The surface in play belongs to the molybdopterin synthase sulfur carrier subunit of Prochlorococcus marinus. It is a largely hydrophobic patch of strands, edged by charged residues and loops and running out toward the C-terminal tail. A nanobody covers it using two loops, CDR2 and CDR3.

Target sequence: MKNNTSQIKVLLFAELSEKYGWDEKYLSLDLIEDKKAKSILKHININVAHQSIIVAINKEISSLEATVKDNDEVAFMPIFTGG

Starting nanobody: QVQLVESGGGLVQAGGSLRLSCAASGRISDIYNMGWYRQAPGKQRELVAAIIFREFTKYGDFVKGRFTISRGNAKNTVYLQMNSLSVEDTAVYYCAAISIGDFLGNVEDPSQWKYWGQGTQVTVSS

The two are predicted to dock like this:
């Protein structure tokens, strides 16, 4: 059966990586019911406000409402309040 | 203090190509999010392309695959490859930058960017 190993690569940047203690993981996409980027955050238990996060899918800046597909690379980056 | 130096602008015929360059100088130990904006006479400054966290990109809708932003080998250097130019691309092109630690998240908002170059004129003739 094809797709028994459906997965995505999840990357954390900057203070997200430091706070949670990792910078790269592979996840089964089947564990993400609606296949949306925001639901990945919930699954990996990253507890930040959505306006504090930028997501990129396959190196292109996207929306947290975007649909993620098998073999996608999904990167989460924090937003900073700068001077 | 960071200063941005653009180069590569000029006159080009429609259908042609140009490559713009921008390098940061001054306090360059930091890593910067960088991008390109343009402004035609009588219009507001608009995003052409941005690259943040060294690798993630956003393009203005008008680009439609014609332009590519890339990083150079030198730290805090970016290029804009512009292909299939039309007269509507005539504008002053500005390099913009903000420290990765100061990034505010909306690359399409010119007020989000801290440093700006002087601009380089691109003129496309028919």
């Amino acid at each position: 059966m094809k797709n028994n190993t459906s997965q995505i690569k999840v990357l954390l940047f900057a203070e997200l990586s430091e706070k949670y203690g990792w910078d790269e993981k592979y996840l089964s996409l089947d564990l993400i019911e609606d296949k949306k980027a925001k639901s990945i955050l919930k699954h990996i238990n990253i507890n930040v406000a959505h306006q504090s996060i930028i997501v990129a899918i396959n190196k292109e800046i996207s929306s947290l409402e975007a649909t993620v597909k098998d073999n996608d690379e999904v990167a989460f980056m924090p937003i900073f309040t700068g001077g | 203090q960071v200063q941005l130096v653009e180069s590569g602008g000029g006159l080009v015929q429609a259908g042609g190509s140009l490559r713009l360059s921008c390098a940061a100088s001054g306090r360059i130990s930091d890593i910067y999010n960088m991008g390109w904006y343009r402004q035609a006479p009588g219009k507001q400054r608009e995003l052409v392309a941005a690259i943040i966290f060294r690798e993630f990109t956003k393009y203005g809708d008008f680009v439609k695959g014609r332009f590519t932003i890339s990083r150079g080998n030198a730290k805090n250097t970016v290029y804009l490859q512009m292909n299939s130019l039309s007269v509507e691309d005539t504008a002053v092109y500005y390099c913009a930058a903000i420290s990765i630690g100061d990034f505010l998240g909306n690359v399409e908002d010119p007020s989000q960017w801290k440093y700006w170059g002087q601009g380089t004129q691109v003129t496309v003739s028919s």

All structures here, and all verdicts on binding, come from prediction rather than measurement. Residues are numbered sequentially along each chain, not by an antibody scheme. Each step mutates the best nanobody so far, called the template, and is compared with it.

## Step 1: Positions 55, 101 and 102

What happens with aspartate in place of Glu55, tyrosine in place of Gly101 and leucine in place of Asp102?

Prediction: The variant ranks lower and is dropped. In the template, Glu55 forms a salt bridge with target Lys59, while Gly101 and Asp102 graze the tail around target Phe80. The variant cannot be placed reliably on the target, and no single mutation can be blamed.

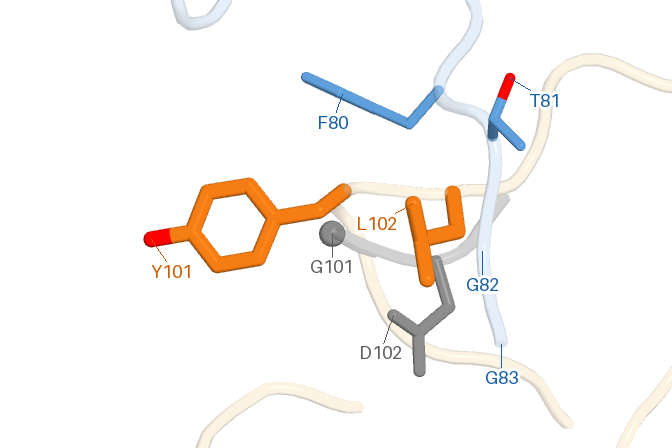
Tyrosine in place of Gly101 and leucine in place of Asp102 are overlaid on the template's pose, with old side chains gray, new ones orange and target Phe80 to Gly83 blue. The close-ups each come from a single predicted structure, whose polar contacts are dashed; the discussion ignores those that don't recur across predictions.

## Step 2: Positions 53 and 104

How does the nanobody fare with lysine in place of Phe53 and glycine in place of Leu104?

Prediction: The modelled interaction gets weaker, so the template stays. Phe53 normally rests on target Met77, and Leu104 on target Thr81. Giving up these hydrophobic side chains may cost packing, though the variant has no dependable structure to show it.

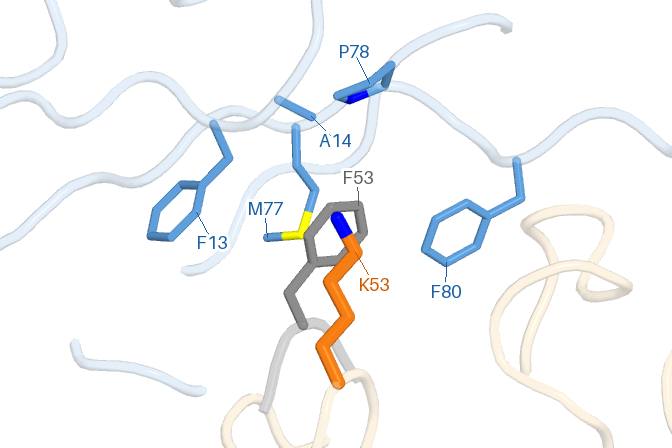
Lysine in place of Phe53, with target Phe13, Ala14, Met77, Pro78 and Phe80.

## Step 3: Position 104

What about serine in place of Leu104?

Prediction: The rank is about the same, and leucine stays. Serine gives up the packing against target Thr81 and only brushes target Ile79 and Phe80, suggesting that leucine's bulk adds little in this template.

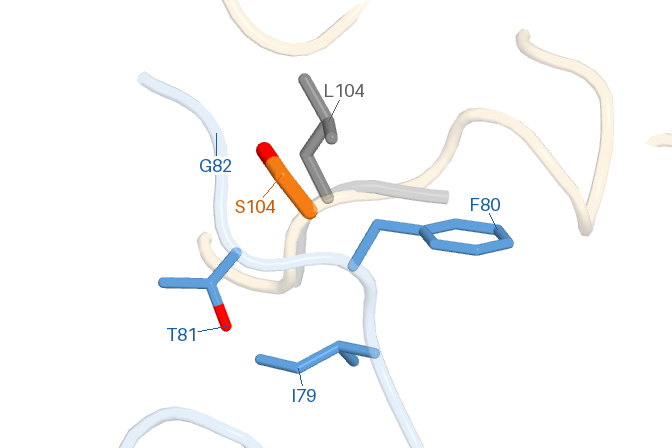
Serine in place of Leu104, with target Ile79 to Gly82.

## Step 4: Position 55

What does tyrosine in place of Glu55 do?

Prediction: It is predicted to boost binding greatly, and it enters the template. The salt bridge goes, but tyrosine lies against target Leu11, Phe13, Lys59, Glu73 and Ala75 and hydrogen bonds to Glu73. A ring with a polar tip seems well matched to this greasy patch with a charged rim.

Its neighbours adjust too. Phe53 reaches target Ala14, while Phe56 leaves target Lys59 and takes over target Ile54 and Ile61 from the binder's Ile52.

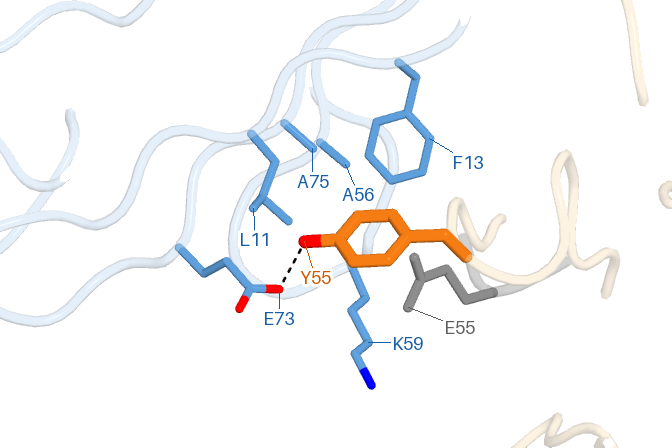
Tyrosine in place of Glu55, with target Leu11, Phe13, Lys59, Glu73 and Ala75.

## Step 5: Position 56

How does leucine in place of Phe56 compare?

Prediction: It ranks far lower and is discarded. Phe56 sits among target Phe13, Ile54, Ala56, Ile61, Ala75 and Met77, at the hydrophobic centre of the site. Leucine yields no trustworthy complex, perhaps because a smaller, branched side chain cannot fill the space of a flat ring.

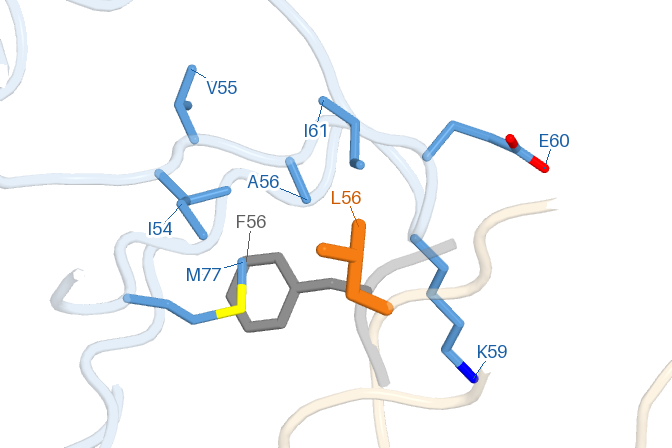
Leucine in place of Phe56, with target Ile54, Ala56, Ile61 and Met77.

## Step 6: Position 53

And leucine in place of Phe53?

Prediction: The modelled interaction gets much weaker, leaving the template unchanged. Here Phe53 touches target Phe13, Ala14 and Met77. With leucine the binding geometry is uncertain, so the contacts cannot say what goes missing.

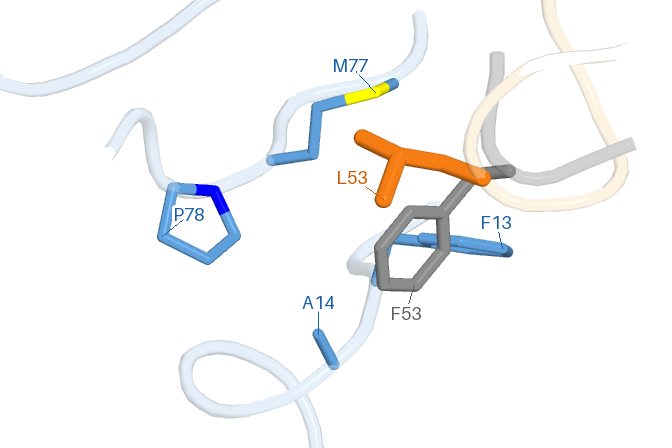
Leucine in place of Phe53, with target Phe13, Ala14, Met77 and Pro78.

## Step 7: Position 100

What follows from glutamate in place of Ile100?

Prediction: The design ranks higher and becomes the template. Neither side chain keeps a stable contact with the target, so the interface offers no direct explanation.

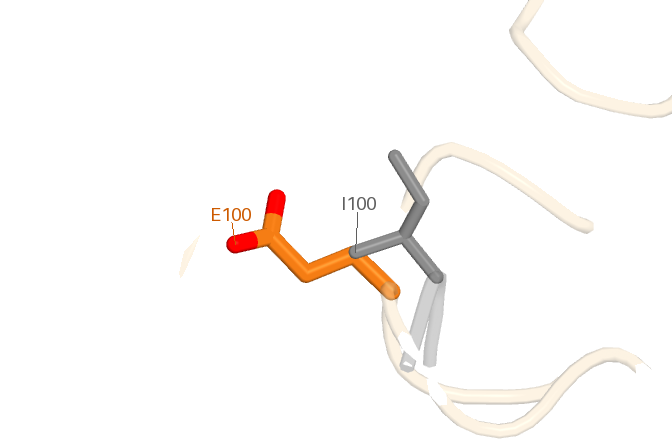
Glutamate in place of Ile100, with no target residue near enough to draw.

## Step 8: Positions 53 and 107

What if leucine in place of Phe53 comes with leucine in place of Val107?

Prediction: The pair is predicted to boost binding, and both mutations are kept. In this template Phe53 leans only on target Met77, whereas Leu53 also meets target Phe13. Leu107 skims target Ile61, where valine had no lasting contact, and the binder's Phe56 trades target Ile54 for Phe76.

The same Leu53 ranks far lower in step 6, so its effect apparently depends on context: Glu100, Leu107 or both.

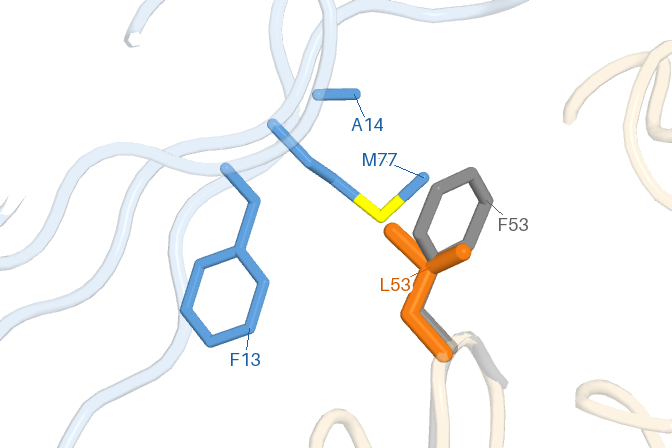
Leucine in place of Phe53, with target Phe13, Ala14 and Met77.

## Step 9: Position 55

What does glutamate in place of Tyr55 do in this setting?

Prediction: It is predicted to diminish binding sharply, so tyrosine stays. The salt bridge to target Lys59 returns, but the ring's broad packing and its hydrogen bond to target Glu73 disappear. Leu53 also loses target Phe13, and Ile52 shifts from target Met77 to Ile61. As in step 4, covering this patch appears to be worth more than pairing charges.

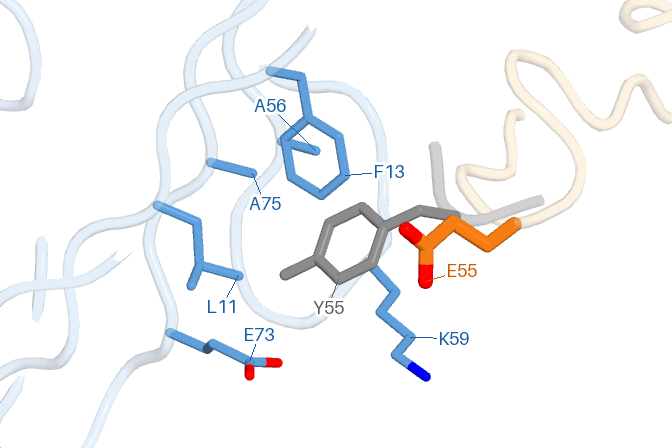
Glutamate in place of Tyr55, with target Leu11, Phe13, Lys59, Glu73 and Ala75.

## Step 10: Position 28

What comes of threonine in place of Ile28?

Prediction: The modelled interaction is essentially unchanged, and the mutation is not kept. This CDR1 position makes no persistent contact with the target in either form.

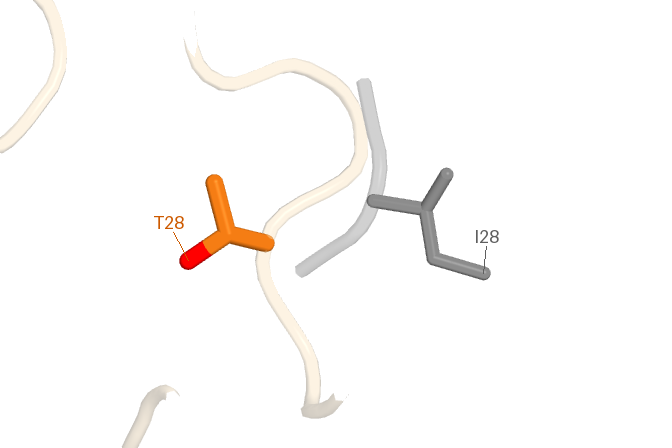
Threonine in place of Ile28, with the template overlaid on the new pose and no target residue in drawing range.

## Step 11: Positions 56 and 104

How do valine in place of Phe56 and phenylalanine in place of Leu104 fare?

Prediction: The variant ranks far lower and is set aside. It replaces both the ring in the target's hydrophobic centre and the leucine on target Thr81, and no reliable pose emerges. Step 5 makes the loss of Phe56 the likelier cause, though the mutations are not separated here.

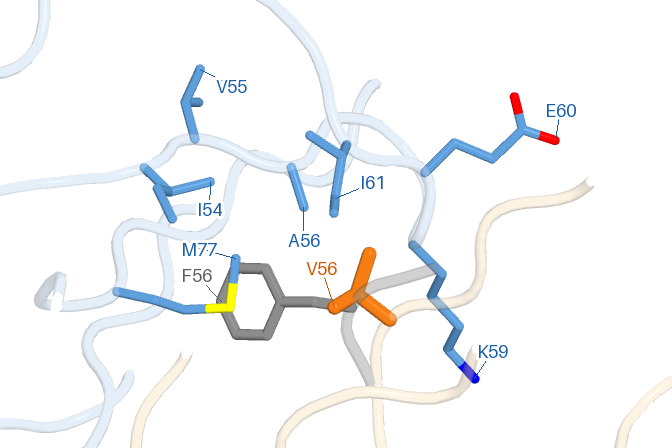
Valine in place of Phe56, with target Ile54, Ala56, Ile61 and Met77.

## Step 12: Position 101

What about asparagine in place of Gly101?

Prediction: The rank hardly moves, and glycine stays. Both residues only graze target Phe80, Thr81 and Gly82, so the added amide seems to find no useful partner.

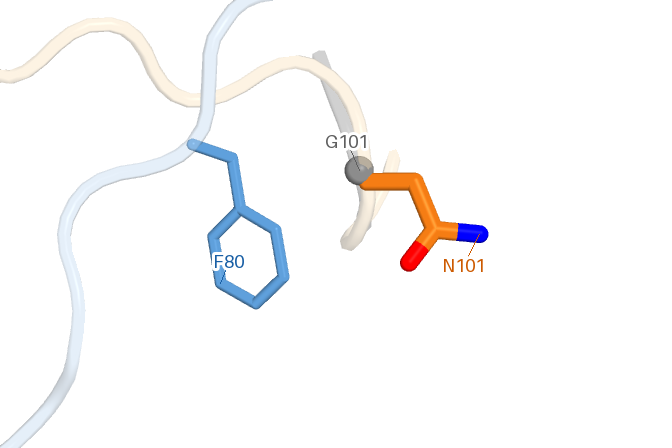
Asparagine in place of Gly101, with target Phe80.

## Step 13: Position 101

And threonine in place of Gly101?

Prediction: Modelled binding holds about level, and the template stands. Threonine loses glycine's light touch on the target's tail, which suggests that this contact counts for little at this stage.

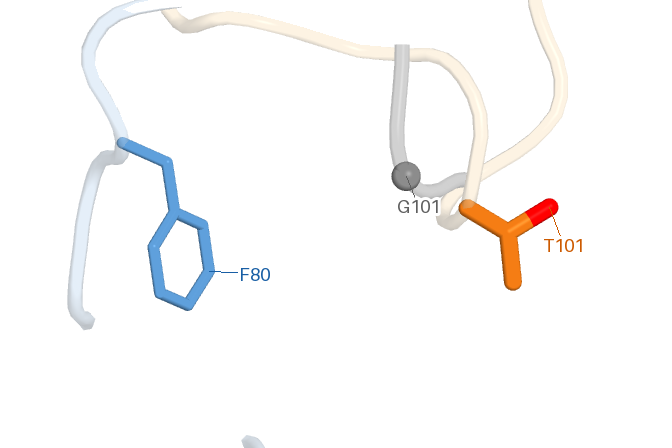
Threonine in place of Gly101, with target Phe80.

## Step 14: Positions 28, 102 and 106

What happens with threonine in place of Ile28, glycine in place of Asp102 and aspartate in place of Asn106?

Prediction: The modelled interaction gets stronger, and all three join the template. Positions 28 and 106 have no stable target contact before or after. Asp102 skims target Gly82, whereas Gly102 lightly meets target Ile79, Phe80 and Thr81.

Nearby, Gly101 gains a backbone hydrogen bond with target Thr81, Leu53 settles against that same residue, and Phe103 reaches target Ile79. Glycine's flexibility may let CDR3 lie closer along the tail, but no variant isolates its contribution.

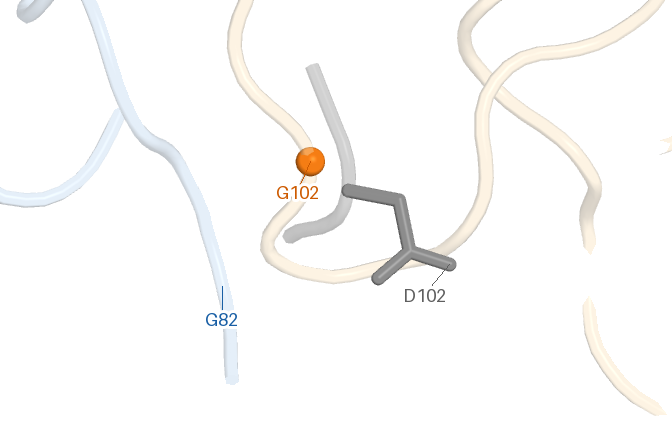
Glycine in place of Asp102, with target Gly82.

## Step 15: Position 101

What does arginine in place of Gly101 do?

Prediction: It is predicted to diminish binding and is not adopted. Arginine merely brushes target Ala14 and Phe80, and the backbone hydrogen bond to target Thr81 is lost. Leu53 also lets go of target Thr81, and Phe103 of target Ile79 and Phe80. Smaller side chains are tolerated in the earlier template, so the cause may be arginine's size or charge, or the loop's closer fit.

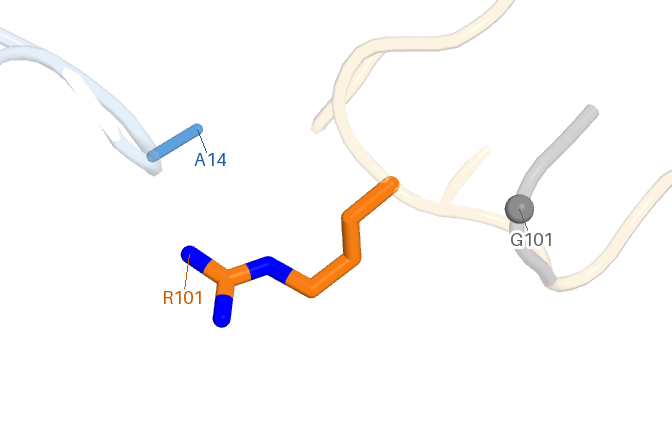
Arginine in place of Gly101, with target Ala14 and the template overlaid on the new pose.

## Step 16: Positions 56, 102 and 104

How does the nanobody fare with tyrosine in place of Phe56, leucine in place of Gly102 and methionine in place of Leu104?

Prediction: It ranks far lower, and the template stays. In that template, Leu104 lies against target Met77, Ile79 and Thr81 and forms a backbone hydrogen bond with Ile79. The variant has no credible pose. A hydroxyl at 56 may be unwelcome in the hydrophobic centre, or the CDR3 mutations may disturb the fit along the tail.

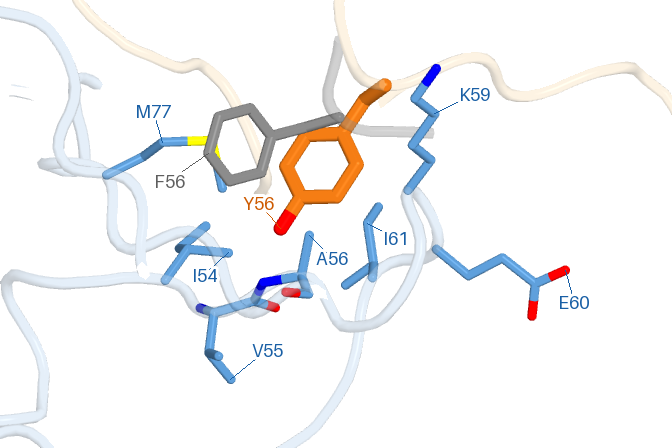
Tyrosine in place of Phe56, with target Ile54, Ala56, Ile61 and Met77.

## What this target wants

The best design comes from step 14 and ranks far higher than the start, with a confidently predicted interface. It carries Thr28, Leu53, Tyr55, Glu100, Gly102, Asp106 and Leu107.

Final sequence: QVQLVESGGGLVQAGGSLRLSCAASGRTSDIYNMGWYRQAPGKQRELVAAIILRYFTKYGDFVKGRFTISRGNAKNTVYLQMNSLSVEDTAVYYCAAISEGGFLGDLEDPSQWKYWGQGTQVTVSS

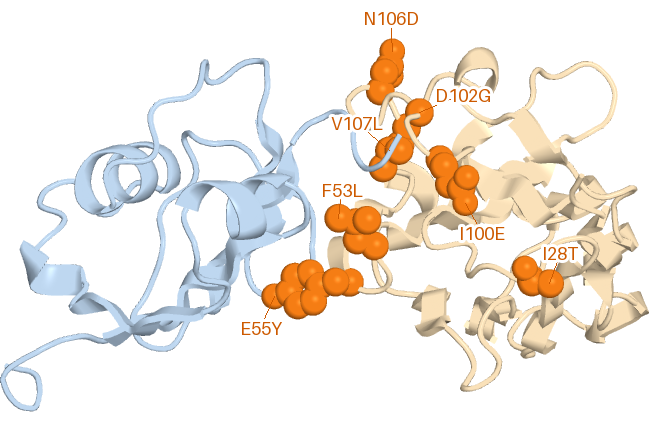
The final complex, with the target pale blue, the nanobody pale orange and side chains that differ from the start as orange spheres.

The predictions favor an aromatic pair in CDR2. Tyr55 covers the patch around target Leu11 and Phe13 and hydrogen bonds to target Glu73, while Phe56 fills the hydrophobic centre. Around them, hydrophobic side chains at 52 and 53 cover target Met77, with the choice of leucine or phenylalanine at 53 depending on context. The backbone of Thr57 pairs with target Lys59 and Ile61.

In CDR3, they favor a loop that follows the target's tail: glycines at 101 and 102, hydrophobic Phe103 and Leu104 alongside, and backbone hydrogen bonds to target Ile79 and Thr81. Glutamate at 100 is also preferred, for reasons the contacts do not reveal.

The models argue against trading Tyr55 for a salt bridge, replacing Phe56 even with another hydrophobic residue such as leucine, and putting arginine at 101.